Engineer: The target is an acylphosphatase from Ustilaginomycotina: MSSYLYFRVTGLVQGVLFRKSTLQQAHDLQLRGWVRNEPDGSVCGEAAGPTEHVQRLRDYLHIGPREARVDNVDVMFIKHHDISTSTLPIPFEIRS

The starting design is an 82-residue minibinder: SNGLSRIEQIRLEYGAQKRQFLVFMETGKLDEAEKLANAMEKEYKALAKAATDPEEKEEAEKDLRRARIMKQMVATKRAEQQ

Predicted structure:
């Protein structure tokens, strides 16, 4: 069973290796998608894959890497995502 | 008081605990990581219950959720190493 996640993370989350750590988590969880720094200082992205693995990524985003301070995580989570029609990147990637 | 607001003190304490937790996880000290996450859950549950200031209560409730996530992260890492 696959699920989809959109996320937007706010706090001290840029310049602290947040995208790199998210990439590593997503690769370990075999998730497709992307992560990007936003001009407003937030980090956002999309992920899709096995529901349990998407939930683990969502949980990780509340914690973040050692030097980050995560103030809030806004999510859109969709269960029963049809992965066969997904256009999200494989493998998970950092976007500019 | 050391001149920090109560909210700032809660944030600083959580930050120090989080950094220690991640060190334990990165160095494979899962018993220590679990002990810390359990202690954090107990602490922030008590703070959230006792708080009369809504902002303090909200901050403690966020930290309680984070501690519960940390407990799950330890449980998951144990299962993967078996």
């Amino acid at each position: 069973m696959s699920s989809y996640l959109y996320f937007r993370v706010t706090g001290l989350v840029q310049g602290v290796l947040f995208r790199k750590s998210t990439l590593q988590q997503a690769h370990d969880l075999q998730l497709r998608g992307w992560v990007r720094n936003e001009p407003d200082g937030s980090v956002c992205g999309e992920a899709a894959g096995p529901t349990e693995h998407v939930q683990r990524l969502r949980d990780y985003l509340h914690i973040g890497p050692r030097e980050a301070r995560v103030d809030n995580v806004d999510v859109m989570f969709i269960k029963h995502h049809d992965i066969s029609t997904s256009t999200l990147p494989i493998p998970f990637e950092i976007r500019s | 008081s050391n001149g920090l607001s109560r909210i700032e003190q809660i944030r600083l304490e959580y930050g120090a605990q989080k950094r220690q937790f991640l060190v334990f996880m990165e160095t494979g000290k899962l018993d220590e990581a679990e002990k810390l996450a359990n202690a954090m859950e107990k602490e922030y549950k008590a703070l959230a219950k006792a708080a009369t200031d809504p902002e303090e209560k909200e901050e403690a409730e966020k930290d309680l959720r984070r501690a519960r996530i940390m407990k799950q992260m330890v449980a998951t890492k144990r299962a993967e190493q078996q």

Where do they meet?

Analyst: Binder helices 1 and 3 face a target helix carrying Arg56, Asp59, His62 and Ile63, the loop from Gly64 to Ala68, and a strand from Arg69 to Asp71. The structures are predicted, and every verdict on binding is computed from them rather than measured. Each step is compared with the best design so far, the reference.

Engineer: What does Lys18Ala do? In helix 1, Lys18 hydrogen-bonds to the target backbone at Ile63, Pro65 and Ala68, and rests against target Ile63 and Arg66.

Analyst: By the model, the variant is far less likely to bind. It has no reliable placement, probably because alanine cannot supply those hydrogen bonds.

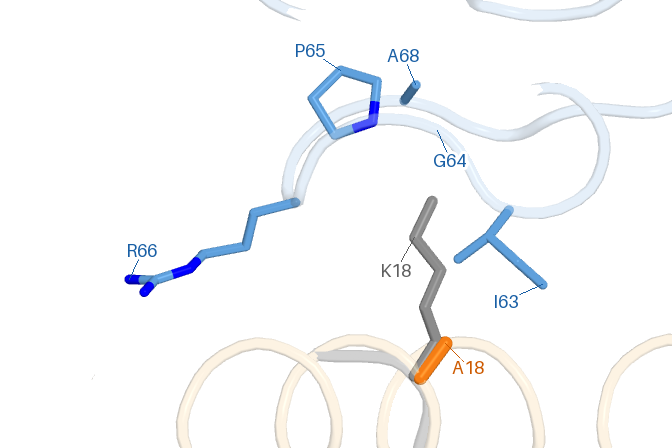
Lys18Ala overlaid on the reference pose by target Ile63 to Arg66 and Ala68, with the old side chain gray, the new orange and the target blue. Only one of the repeated predictions is pictured each time, with dashes for its possible hydrogen bonds; the text counts only contacts that most of the models share.

Engineer: And Arg65Tyr, in helix 3, where the arginine only grazes target His62?

Analyst: Binding is predicted to be more likely, so this becomes the reference. Tyr65 lies against His62, and contact between the rings plausibly explains the gain, even though binder Arg11 now approaches the like-charged target Arg69.

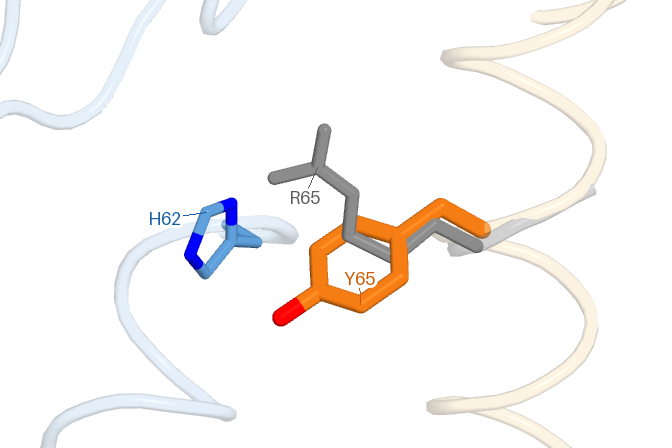
Arg65Tyr beside target His62.

Engineer: What about Lys18Leu with Arg66Asn? Lys18 holds the target loop, while the binder's Arg66 touches target Ile63 and hydrogen-bonds to the Val70 backbone.

Analyst: The model makes binding much less likely. The binder sits differently, with Leu18 against target Tyr60 and Ile63, and Asn66 against Ile63. Both positions lose their backbone hydrogen bonds, and either loss could matter.

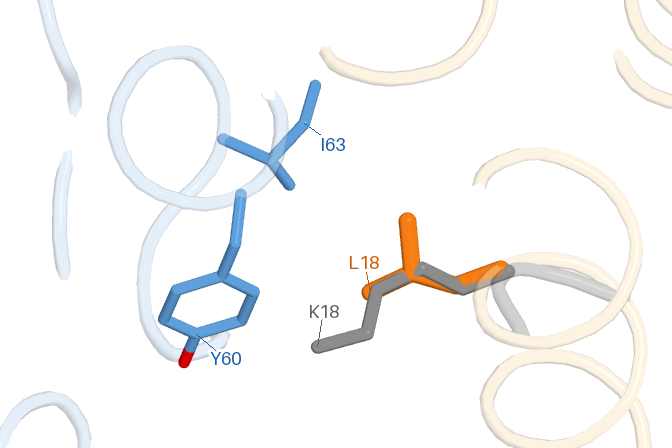
Lys18Leu near target Tyr60 and Ile63, with the old binder overlaid on the new pose.

Engineer: Take Leu22Ser with Glu26Asp, in helix 1. Leu22 leans on target Arg66, and Glu26 forms a salt bridge with it.

Analyst: That pair is less likely to bind, by the model. Ser22 still touches the arginine, and binder Lys18 trades packing against it for a hydrogen bond to its backbone. Asp26 has no lasting contact, perhaps because the shorter acid cannot reach.

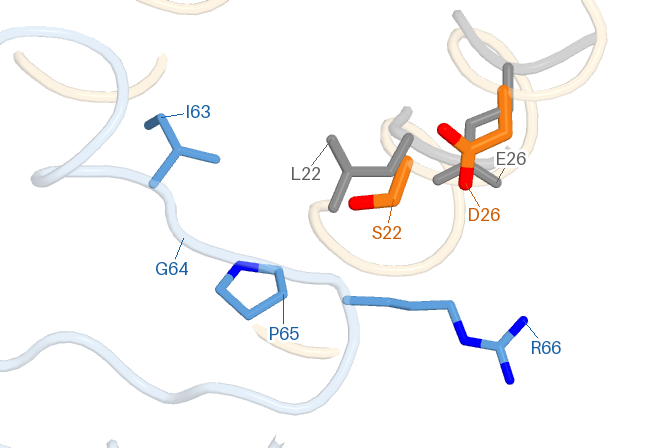
Leu22Ser and Glu26Asp with target Ile63 to Arg66.

Engineer: Suppose Lys18Arg and Glu26Arg replace the loop-holding lysine and that same bridging glutamate.

Analyst: Predicted binding becomes far less likely. No dependable arrangement emerges. Arg26 may repel target Arg66, and Arg18 may fit the loop poorly, but this step cannot separate them.

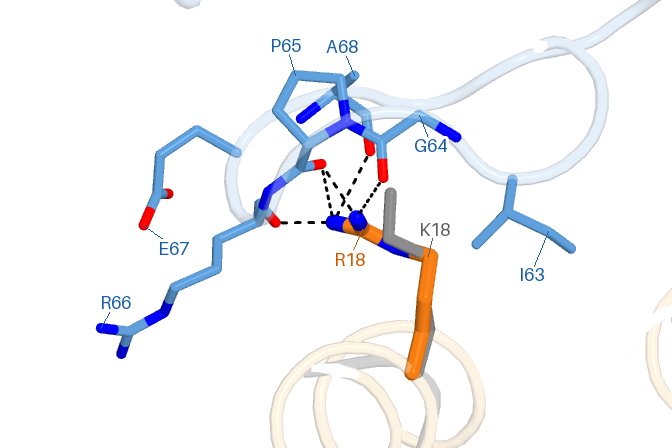
Lys18Arg with target Ile63 to Ala68.

Engineer: How do Val23Asp and Glu80Trp fare? Val23, in helix 1, brushes target Arg66; Glu80, in helix 3, forms a salt bridge with target Arg56.

Analyst: They leave the design less likely to bind, by the model. Asp23 scarcely reaches target Arg66, while Trp80 lies against Arg56. Losing the charge pair is a plausible cost, though neither substitution is isolated.

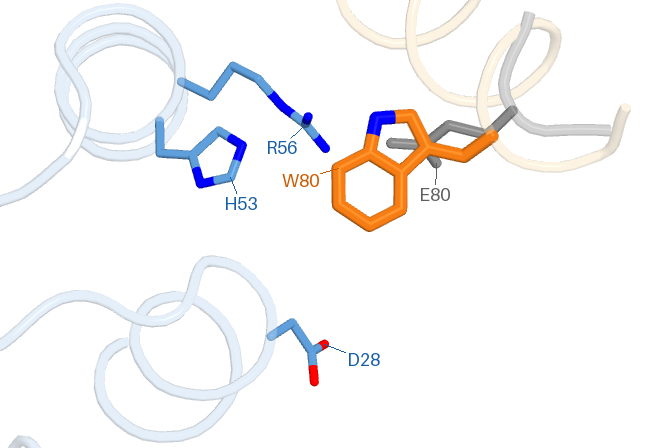
Glu80Trp with target Asp28, His53 and Arg56.

Engineer: And Ile69His? This helix 3 isoleucine nestles against target Asp59, His62 and Ile63.

Analyst: The computed likelihood of binding falls sharply. His69 keeps His62 and Ile63 but loses Asp59, suggesting that a polar ring fits worse than a branched hydrocarbon. Elsewhere, binder Lys62 swaps its backbone hydrogen bond to target Asp71 for a salt bridge, and binder Arg11 and Arg66 close in on target Arg69.

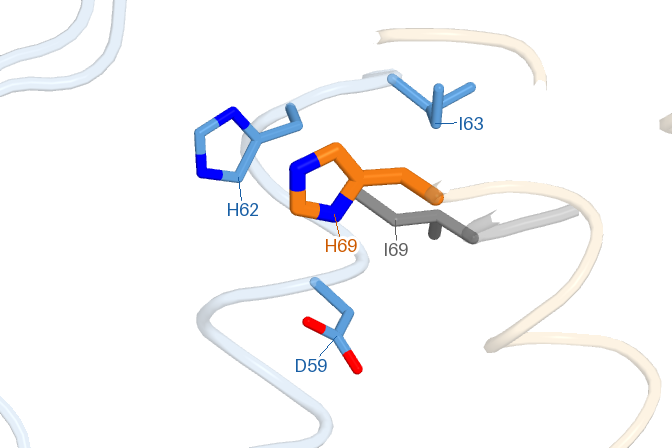
Ile69His with target Asp59, His62 and Ile63.

Engineer: What of Ala50Lys with Tyr65Arg? Ala50, in helix 2, has no regular target contact, and Tyr65 rests on target His62.

Analyst: The model rates this less likely to bind. Lys50 finds no partner. Arg65 hydrogen-bonds to His62 but sits near target Arg58, so repulsion and lost ring packing may both contribute.

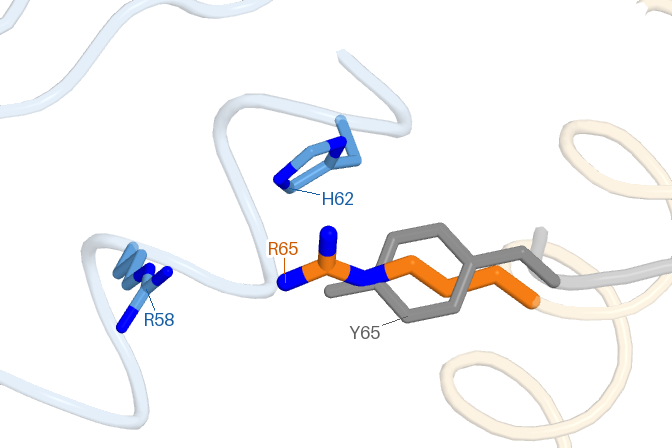
Tyr65Arg with target Arg58 and His62.

Engineer: What happens with Lys18Asp, at the lysine that hydrogen-bonds to the target loop?

Analyst: Binding is far less likely in the prediction. The binder finds no trustworthy position, presumably because a short acid cannot donate hydrogen bonds to backbone carbonyl oxygens.

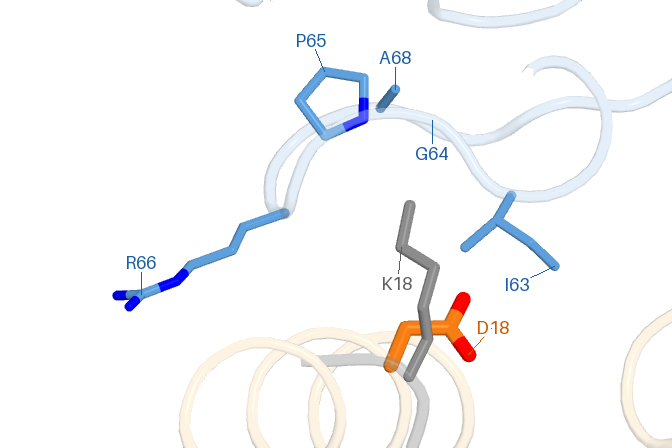
Lys18Asp overlaid on the reference pose by target Ile63 to Arg66 and Ala68.

Engineer: Consider Val23Asp with Arg66Lys. Val23 skims target Arg66, and the binder's own Arg66 contacts target Ile63 and the Val70 backbone.

Analyst: This design is more likely to bind, by the model, and becomes the reference. Lys66 preserves both contacts, Asp23 forms a salt bridge with target Arg66, and binder Arg11 settles against target Arg69. The bridge may help, but Asp23 does not make it alongside Glu80Trp, so the credit belongs to the pair.

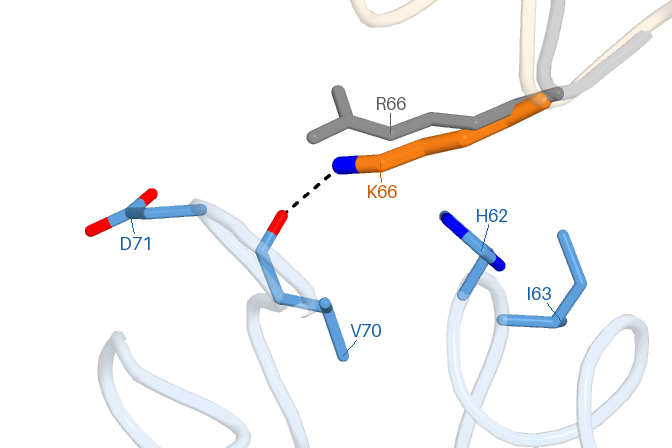
Arg66Lys with target His62, Ile63, Val70 and Asp71.

Engineer: And Leu22Arg with Lys62Arg? Leu22 touches target Arg66; Lys62, in helix 3, hydrogen-bonds to the backbone of target Asp71.

Analyst: Together they make modelled binding much less likely. Arg22 contacts target Pro65 and Arg66, while Arg62 lies against Asp71 and forms a salt bridge. The lost backbone bond, or extra positive charge beside target Arg66, may outweigh those additions.

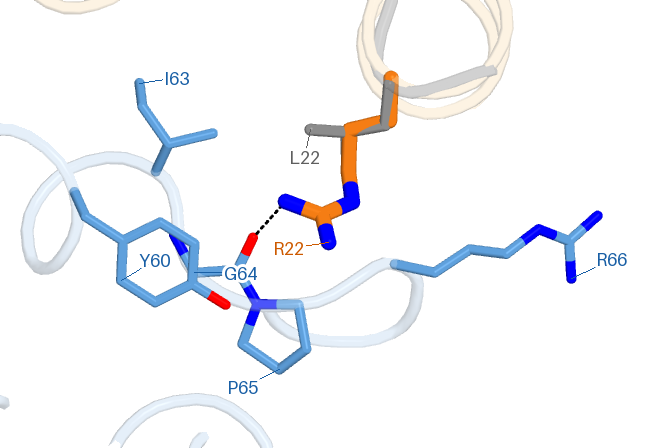
Leu22Arg with target Tyr60 and Ile63 to Arg66.

Engineer: What about Thr76Ile, where the helix 3 threonine sits against target Arg56?

Analyst: The variant comes out far less likely to bind, by the model. It cannot be placed with confidence, so no contacts explain the drop. A polar side chain may suit that charged neighbor better.

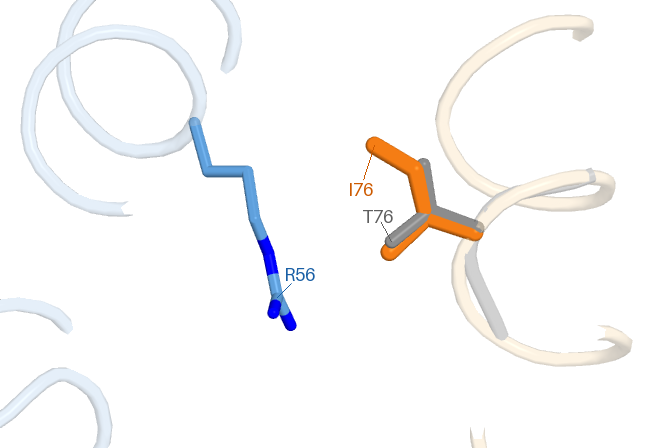
Thr76Ile overlaid on the reference pose by target Arg56.

Engineer: How about Lys18Arg with Glu80Tyr, changing the partners of the target loop and target Arg56?

Analyst: The predicted chance of binding drops steeply. Arg18 keeps the backbone bonds and adds others to target Gly64 and Arg66, but Tyr80 loses Arg56 and binder Arg11 leaves target Arg69. The missing salt bridge or the bulkier arginine could be responsible; extra hydrogen bonds do not guarantee a better design.

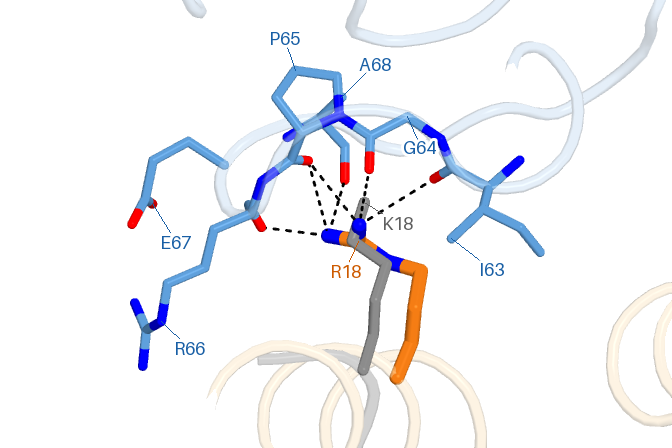
Lys18Arg with target Ile63 to Ala68.

Engineer: Take Ile69Val with Glu80Gln. Ile69 meets target Asp59, His62 and Ile63, and Glu80 pairs with target Arg56.

Analyst: By the model, binding is less likely. The smaller Val69 loses His62, and neutral Gln80 hardly touches Arg56. Both substitutions look conservative, yet each removes a contact that may count.

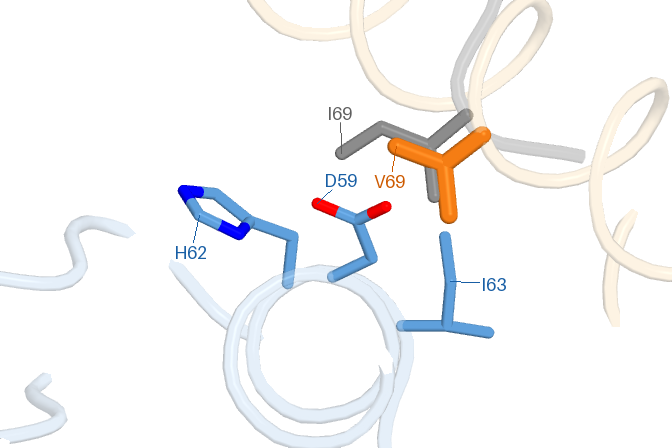
Ile69Val with target Asp59, His62 and Ile63.

Engineer: And Asp23Pro, at the acid paired with target Arg66?

Analyst: It is predicted to be less likely to bind. Pro23 makes no sustained contact, binder Leu22 picks up target Pro65, and binder Lys62 loses its backbone bond to target Asp71. Besides removing the salt bridge, proline may distort helix 1.

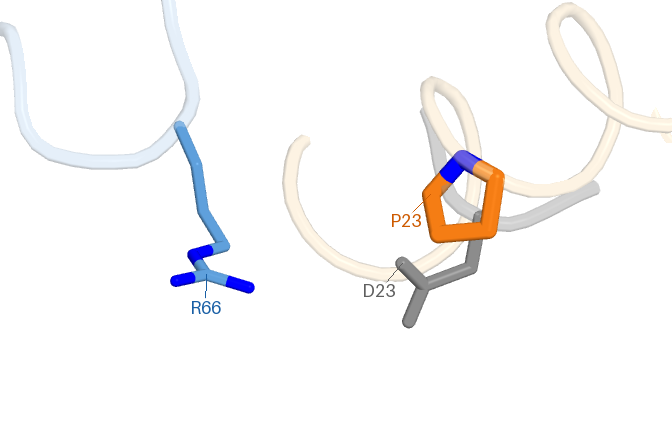
Asp23Pro with target Arg66.

Engineer: What do Gln72Lys and Thr76Asn do in helix 3? Gln72 just reaches target Asp59, and Thr76 rests on target Arg56.

Analyst: The model finds binding more likely, and both enter the reference. Lys72 forms a salt bridge with Asp59, while Asn76 stays against Arg56. The new charge pair is a likely contributor, though it is not tested alone.

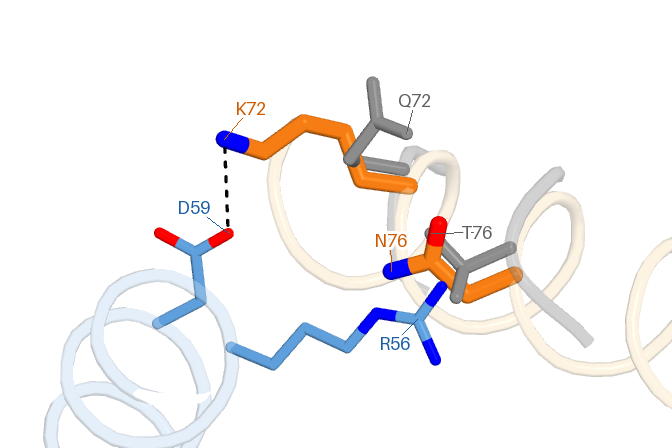
Gln72Lys and Thr76Asn with target Arg56 and Asp59.

Engineer: And Asn76Ile, replacing that asparagine against target Arg56?

Analyst: Binding becomes much less likely, by the model. Ile76 has no stable target contact. As with Thr76Ile, this suggests that the position prefers a small polar side chain.

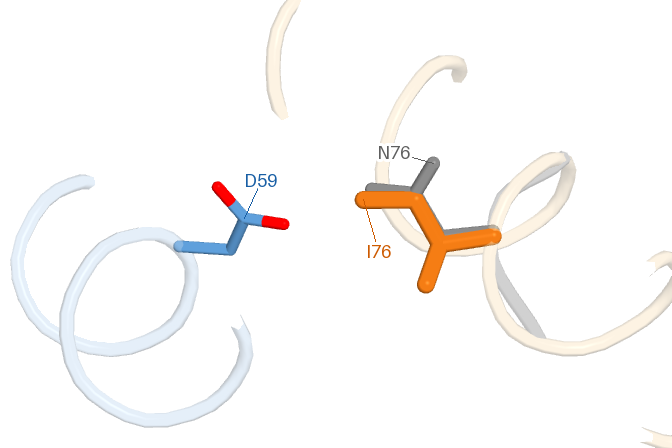
Asn76Ile near target Asp59, with the old binder overlaid on the new pose.

Engineer: Which design ranks highest overall?

Analyst: The one carrying Val23Asp, Arg65Tyr, Arg66Lys, Gln72Lys and Thr76Asn: SNGLSRIEQIRLEYGAQKRQFLDFMETGKLDEAEKLANAMEKEYKALAKAATDPEEKEEAEKDLYKARIMKKMVANKRAEQQ

By the model, it is far more likely to bind than the start, and its interface is predicted with confidence.

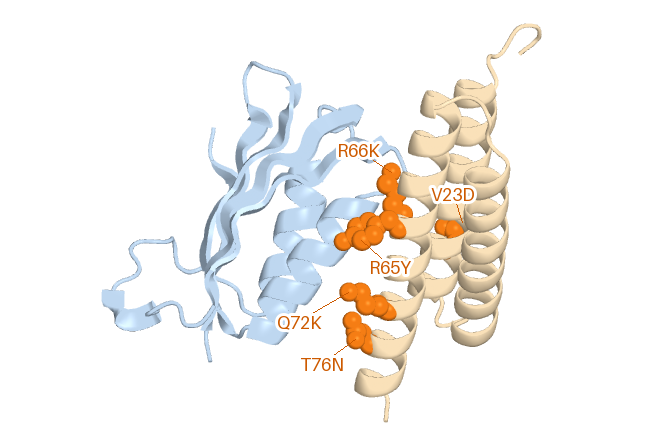
The final complex, with the target pale blue, the binder pale orange and side chains that differ from the start as orange spheres.

Engineer: So what does this target want from a binder?

Analyst: The predictions favor hydrogen-bond donors for its backbone: binder Lys18 at the loop, and Lys62 and Lys66 at the strand. They favor covering target His62 and Ile63 with aromatic Tyr65 and hydrophobic Ile69 and Met70, while Arg19 and Leu22 lie against target Arg66. Around that patch they favor complementary charges, with binder Asp23 facing target Arg66, Lys72 facing Asp59 and Glu80 facing Arg56, plus asparagine or threonine at binder position 76.

They argue against alanine or aspartate at binder position 18, proline at 23, histidine at 69 and isoleucine at 76. Every other replacement of Lys18, and every one of Leu22, Glu26, Lys62 or Glu80, also fares worse, though only in paired substitutions, so the case for keeping those last four residues is less direct.